Researcher: A lone proline sits in a loop beside leucine-rich strands at this site on the target, a DUF2190 family protein from Pseudomonadota.

The target sequence is: MKTQAISLLTLSVLLAQDTLKGAWVTATGETPSGQAPLLGVTDTDGKQGQMVSVTAIGTASMNLKDIATSPVKQGDVVVYDGTMMVVPQSQLASYEGKVVGVVLYDAHQDSHAEILIR

The starting 69-residue minibinder is: SELYEAKMKIAEEIADDAVDFLMELGVLKKGDYTLEFLSAELDGAILTANFKLNFKSGKPPMGIRVVVQ

Predicted starting complex, target first:
């Protein structure tokens, strides 16, 4: 049985589209695109038109599908600049102002990564 | 209790900050909402508070849950 993430601020959001658990969403329930501000990470799967819980502050289990193509490591930085990515901490200066999280434990790209939401 | 009241005050401040955050995101307008306290539970030193953000426009309410450690 997997240990649950610690959600310190959770907001309910009406989904604009079908969304999997561990996905970043905007405050209007949309998949991130362009320069849209992000709200947080979904706690559950949801269908368009359903309310889901979104963790905005705390730790969350982030789905690495379409985000990472290789294993991620503790201390790697989650960034959004029109595309969600995980990059090594050594590249942090290249993404100033675009950091949305930090990987807390090593994880395989075919799974979820526990992240601290920034 | 004194601990409950102290942490509840912090939770209320965090809920207000969450509202400010939503305004900065452009999805919430001043005067378009009310913030309703629903419940809080103190378990040991950890307080969990639930609020409801109601919209005068009629869109579905937003739940706000705050954990104060």

How do they meet?

Modeller: The binder's third strand pairs with a target strand, its G63, R65 and V67 forming backbone hydrogen bonds with target S12, T10 and L8, respectively. Binder M62 and I64 rest against target L11, and V67 against target L8. From the binder's first helix and the following loop, A18, L25 and V27 meet target L9, P37 and A27. All structures and binding changes here are computed, and none is confirmed by measurement.

Researcher: Is the design with K29→E, M62→L, G63→N and R65→K a better binder than the start?

Modeller: No, it is predicted to be far poorer, so the start stays. Three substitutions fall in the pairing strand, opposite target T10, L11 and S12. No reliable bound arrangement emerges, and no single substitution can be blamed.

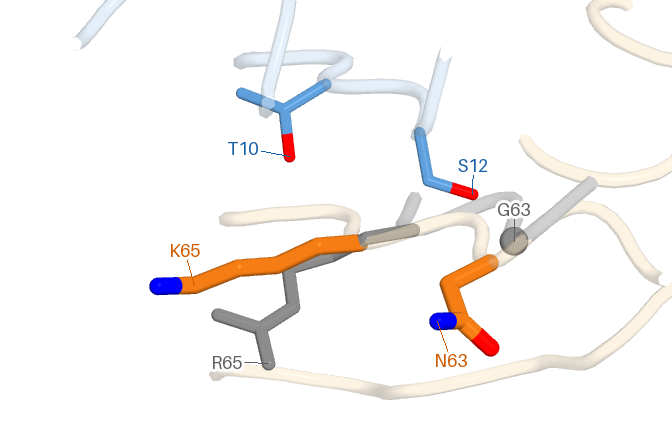
Binder G63→N and R65→K near target T10 and S12, with old side chains gray, new ones orange and target residues blue. The close-ups each come from a single predicted structure, whose polar contacts are dashed; the discussion ignores those that don't recur across predictions.

Researcher: Does F21→W reduce the binder's affinity?

Modeller: No, predicted affinity rises greatly, making this the best design so far. The helix's phenylalanine only grazes target L38 and L39, whereas tryptophan settles against target L39 and A56. Its larger ring probably fills this hydrophobic patch better, outweighing binder V27's loosened contact with target A27.

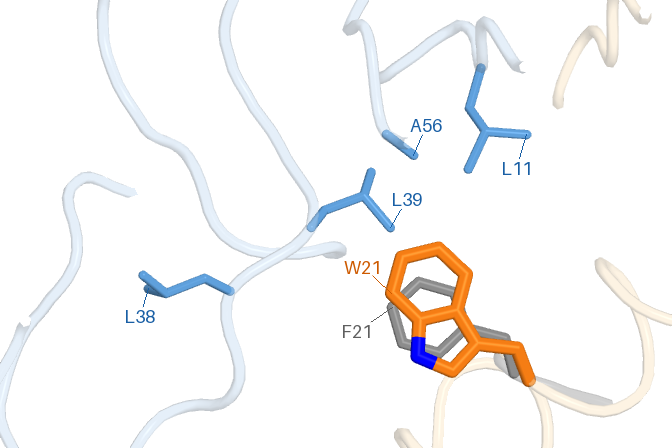
Binder F21→W with target L11, L38, L39 and A56.

Researcher: Does adding V27→G, M62→F, G63→S and I64→D make a poorer binder?

Modeller: Yes, far poorer in the prediction, with no dependable placement, so these are dropped. Binder I64 lies against target L11, and burying aspartate's charge there is plausibly costly, though the other substitutions may contribute.

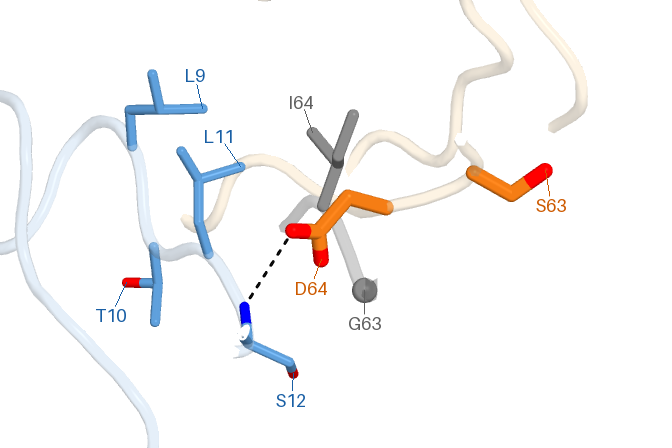
Binder I64→D and G63→S with target L9, T10, L11 and S12.

Researcher: Is binding better after L25→F, P60→E, P61→A and R65→F, or not?

Modeller: It is predicted to be much worse, with the binder's position uncertain. The substitutions alter the partners of target P37 and T10 and remove two prolines that may stiffen the loop leading into the pairing strand.

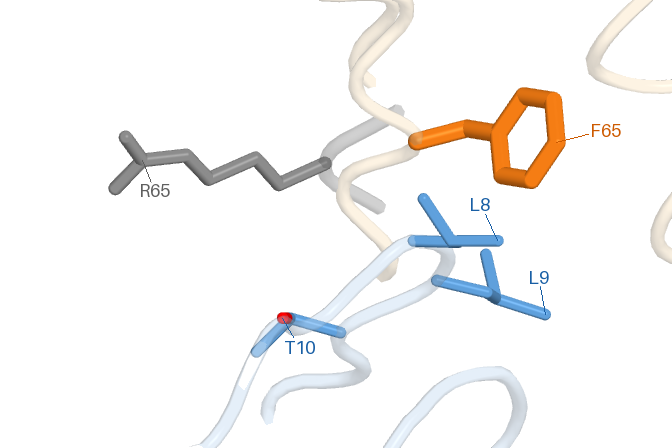
Binder R65→F with target L8, L9 and T10.

Researcher: True or false: A18→D, I64→L, R65→L and V66→I change binding very little.

Modeller: False; modelled binding deteriorates sharply, and no convincing complex forms. Binder A18 sits against target L9, an unfavorable neighbor for a carboxylate, but three consecutive strand residues also change.

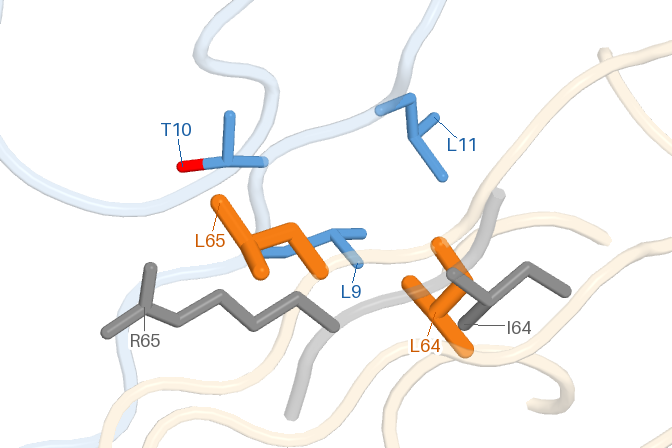
Binder R65→L and I64→L with target L9, T10 and L11.

Researcher: Does L25→Y compromise recognition of the target?

Modeller: Yes, predicted recognition suffers, so leucine stays. Tyrosine still meets target P37, and binder Q69 gains contact with target L8, but binder W21 loses target A56. The bulkier ring may disturb the tryptophan one helical turn away.

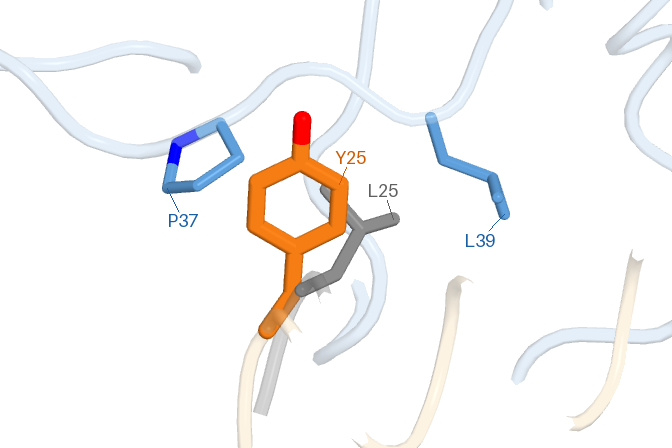
Binder L25→Y with target P37 and L39.

Researcher: Is the F51→W version a better binder than the best design so far?

Modeller: No, it is predicted to be poorer. Neither ring at this position in the binder's second strand makes lasting contact with the target, so the contacts don't explain the loss.

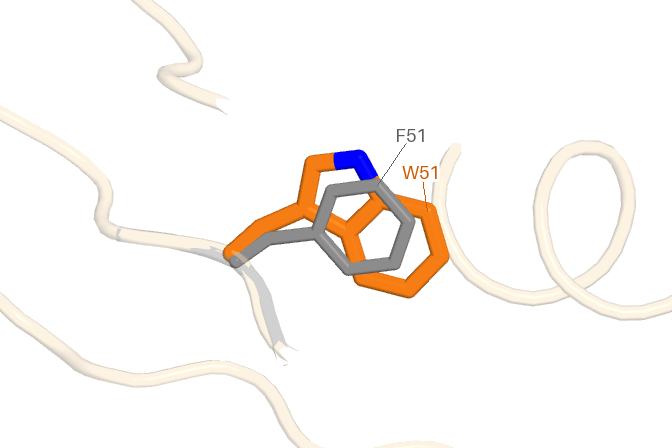
Binder F51→W, with no target residue close enough to draw.

Researcher: Do L22→I, L25→E, V27→I and G63→N reduce affinity?

Modeller: Yes, computed affinity falls steeply. Binder I27 sits closer against target A27, and N63 keeps the hydrogen bonds to target S12. However, binder E25 only brushes target P37, and I22 loses a faint contact with target L39. Poorer hydrophobic cover from the helix is one possible cause.

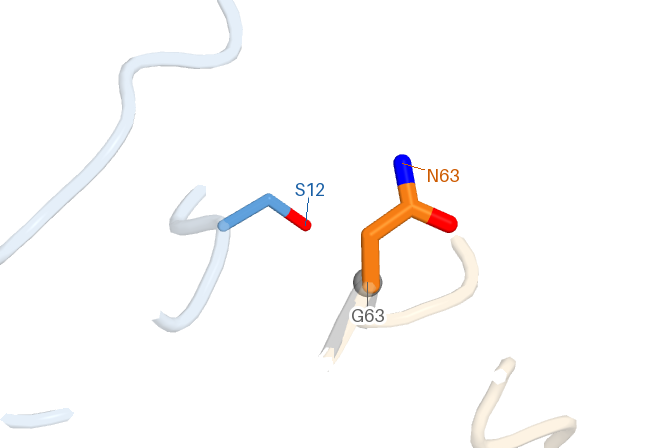
Binder G63→N with target S12.

Researcher: Is the design with W21→Y, M62→I, G63→N and Q69→N a poorer binder?

Modeller: Yes, it is expected to be far poorer. Binder Y21 reaches target L39 but not A56, while I62 and N69 lose light contacts, including those with target L11 and L8. The bonds to target S12 persist, and binder L25 gains target A27. The smaller ring may matter, but its effect isn't isolated.

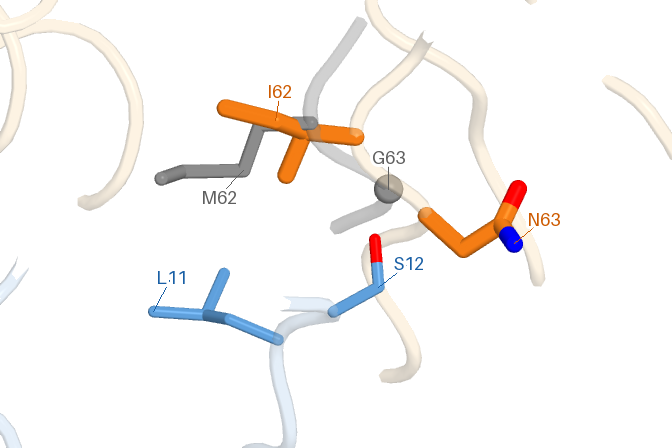
Binder G63→N and M62→I with target L11 and S12.

Researcher: Is binding better after E12→N, E13→K, L28→A and D32→N, or not?

Modeller: Better, yes, by prediction, and these join W21 in the best design so far. None of these helix and loop positions steadily touches the target before or after. Elsewhere, binder L25 gains contact with target A27, and binder Q69 with target L8. The benefit may be indirect, through reduced negative charge or a shifted loop, and cannot be assigned to one substitution.

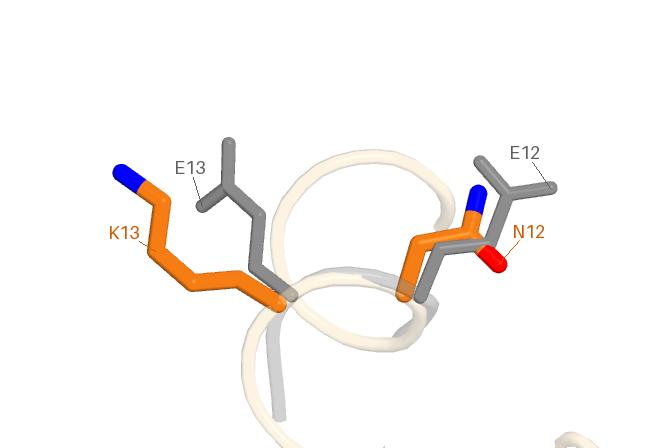
Binder E12→N and E13→K, with no target residue close enough to draw.

Researcher: True or false: against that design, L25→M, V27→L, V66→A and V67→P change binding very little.

Modeller: False; predicted binding is far worse, without a trustworthy pose. Proline lacks an amide hydrogen, so it could break binder V67's backbone pairing with target L8. The leucine covering target A27 and P37 is also replaced.

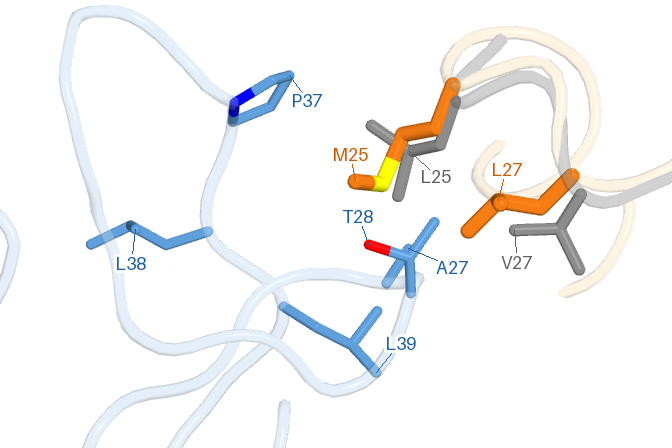
Binder L25→M and V27→L, overlaid on the earlier design's pose, with target A27, T28, P37, L38 and L39.

Researcher: Do K9→R, I10→R, K13→E and A45→D compromise recognition?

Modeller: No, modelled recognition is about the same, and they aren't kept. These positions have no persistent target contact in either design. Binder position 13 returns to glutamate, which suggests its lysine isn't essential, although the accompanying changes could compensate.

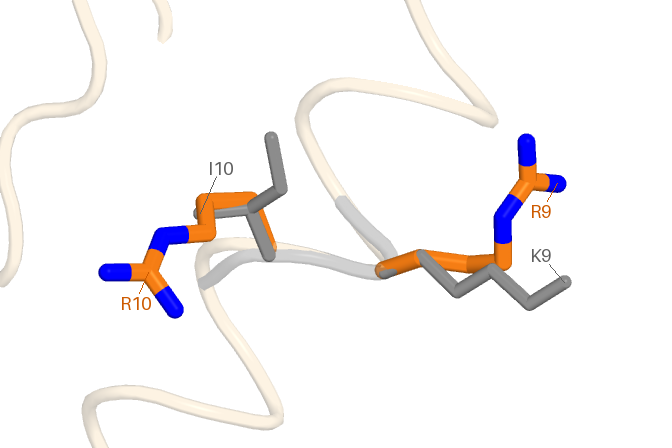
Binder K9→R and I10→R, with no target residue close enough to draw.

Researcher: Do L25→Y, I64→Y, R65→D and V67→I give a better binder?

Modeller: No, a much poorer one is predicted, with no settled placement. Binder R65 now lies against target T10 and hydrogen-bonds to it beyond the backbone pairing, which short aspartate may not reproduce. L25→Y is already unfavorable alone, and the side chains meeting target L11 and L8 both grow.

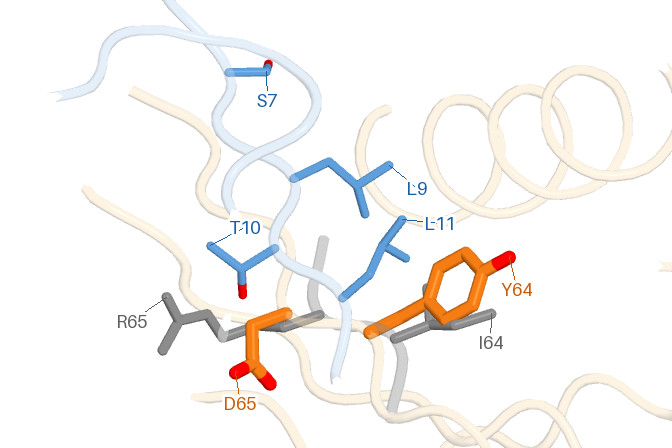
Binder R65→D and I64→Y with target S7, L9, T10 and L11.

Researcher: Do A18→S, L25→I, V27→M and V67→I reduce affinity?

Modeller: Yes, expected affinity drops greatly, and the new contacts can't be read reliably. Serine brings a hydroxyl toward target L9, while the others reshape the surfaces facing target P37, A27 and L8. Together, even these modest changes may spoil a close fit.

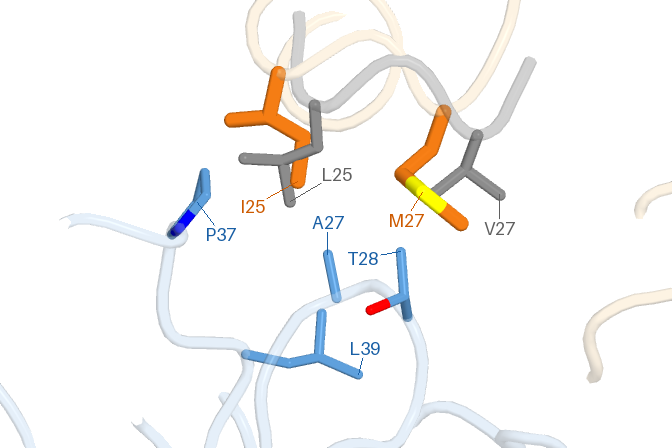
Binder L25→I and V27→M with target A27, T28, P37 and L39.

Researcher: Is the A45→K design a poorer binder than the best design so far?

Modeller: No, it is predicted to be equivalent, and alanine stays. Neither residue in this binder loop holds a target contact, which probably explains why the charge is tolerated.

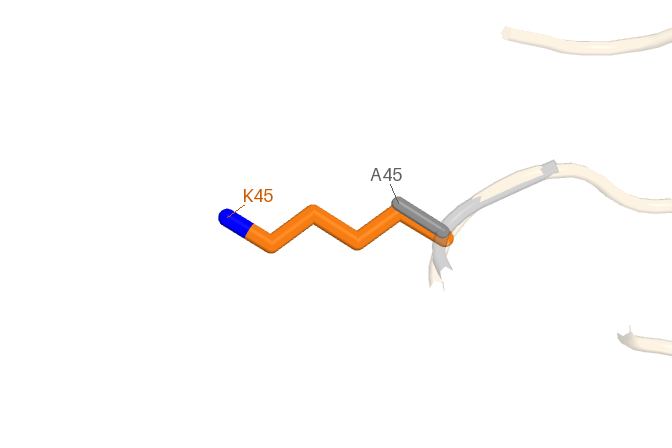
Binder A45→K, with no target residue close enough to draw.

Researcher: Is binding better after W21→D, L25→F, R65→E and V67→F, or not?

Modeller: It is computed to be far worse, with no credible bound arrangement. A small charged group replaces the ring covering target L39 and A56, a likely penalty, but the partners of target P37, T10 and L8 change too.

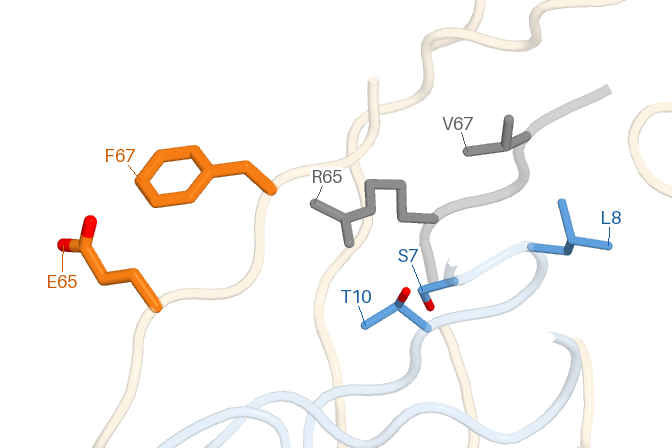
Binder R65→E and V67→F, overlaid on the earlier design's pose, with target S7, L8 and T10.

Researcher: True or false: L22→W, L25→A, I64→L and V66→I change binding very little.

Modeller: False; predicted binding deteriorates severely, leaving the pose unresolved. Alanine may be too short to span target A27 and P37, tryptophan may crowd the space near target L11 and L39, and the strand substitutions alter shapes beside target L8, L9 and L11. Staying hydrophobic is apparently not enough.

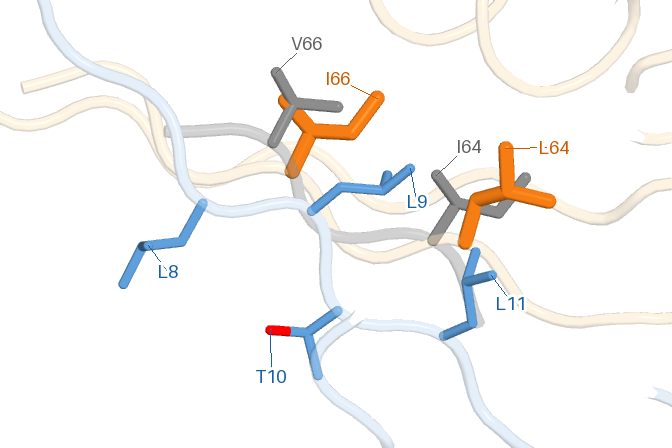
Binder I64→L and V66→I with target L8, L9, T10 and L11.

Researcher: Does D16→I compromise recognition?

Modeller: No, predicted recognition is essentially unaffected, and the substitution isn't kept. Neither side chain at this helix position steadily engages the target, so the added hydrophobic surface presumably has nothing to meet.

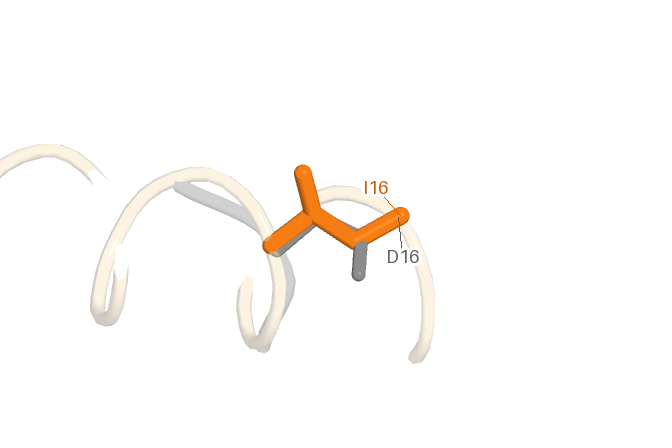
Binder D16→I, with no target residue close enough to draw.

Researcher: Which design is best overall?

Modeller: The one carrying F21→W with E12→N, E13→K, L28→A and D32→N. It is predicted to bind far better than the start, with a confidently modelled interface.

Its sequence is: SELYEAKMKIANKIADDAVDWLMELGVAKKGNYTLEFLSAELDGAILTANFKLNFKSGKPPMGIRVVVQ

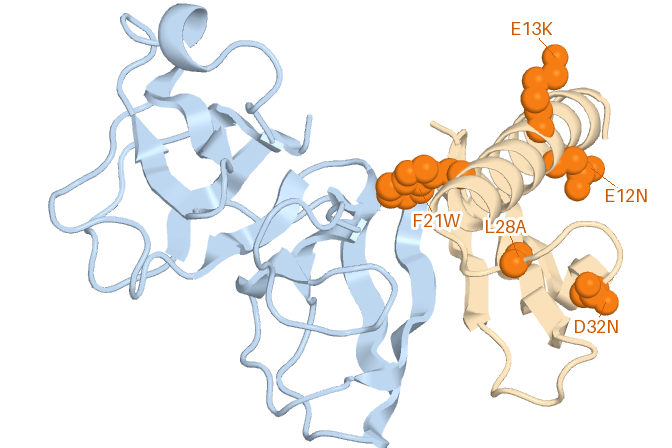
The final complex, with the target pale blue, the binder pale orange and side chains that differ from the start as orange spheres.

Researcher: What does this target want from a binder?

Modeller: The predictions favor a paired strand alongside a closely fitting hydrophobic helix face. In the strand, binder G63, R65 and V67 bond to the backbone of target S12, T10 and L8. Branched hydrophobic I64 and V67 cover target L11 and L8, long R65 lies against target T10, and binder Q69 adds contact with target L8.

On the helix, they favor small A18 against target L9, aliphatic L25 against target A27 and P37, and a large aromatic, W21, across target L39 and A56. The tryptophan is the only gain traced to a single substitution.

They disfavor tyrosine at binder position 25 and tryptophan at 51. Charge at binder positions 18, 21, 25 or 64 and proline in the pairing strand also look risky, though that evidence comes only from combined substitutions. Binder positions 16 and 45 tolerate the changes tried, whereas every design that alters several interface residues together is predicted to bind far worse.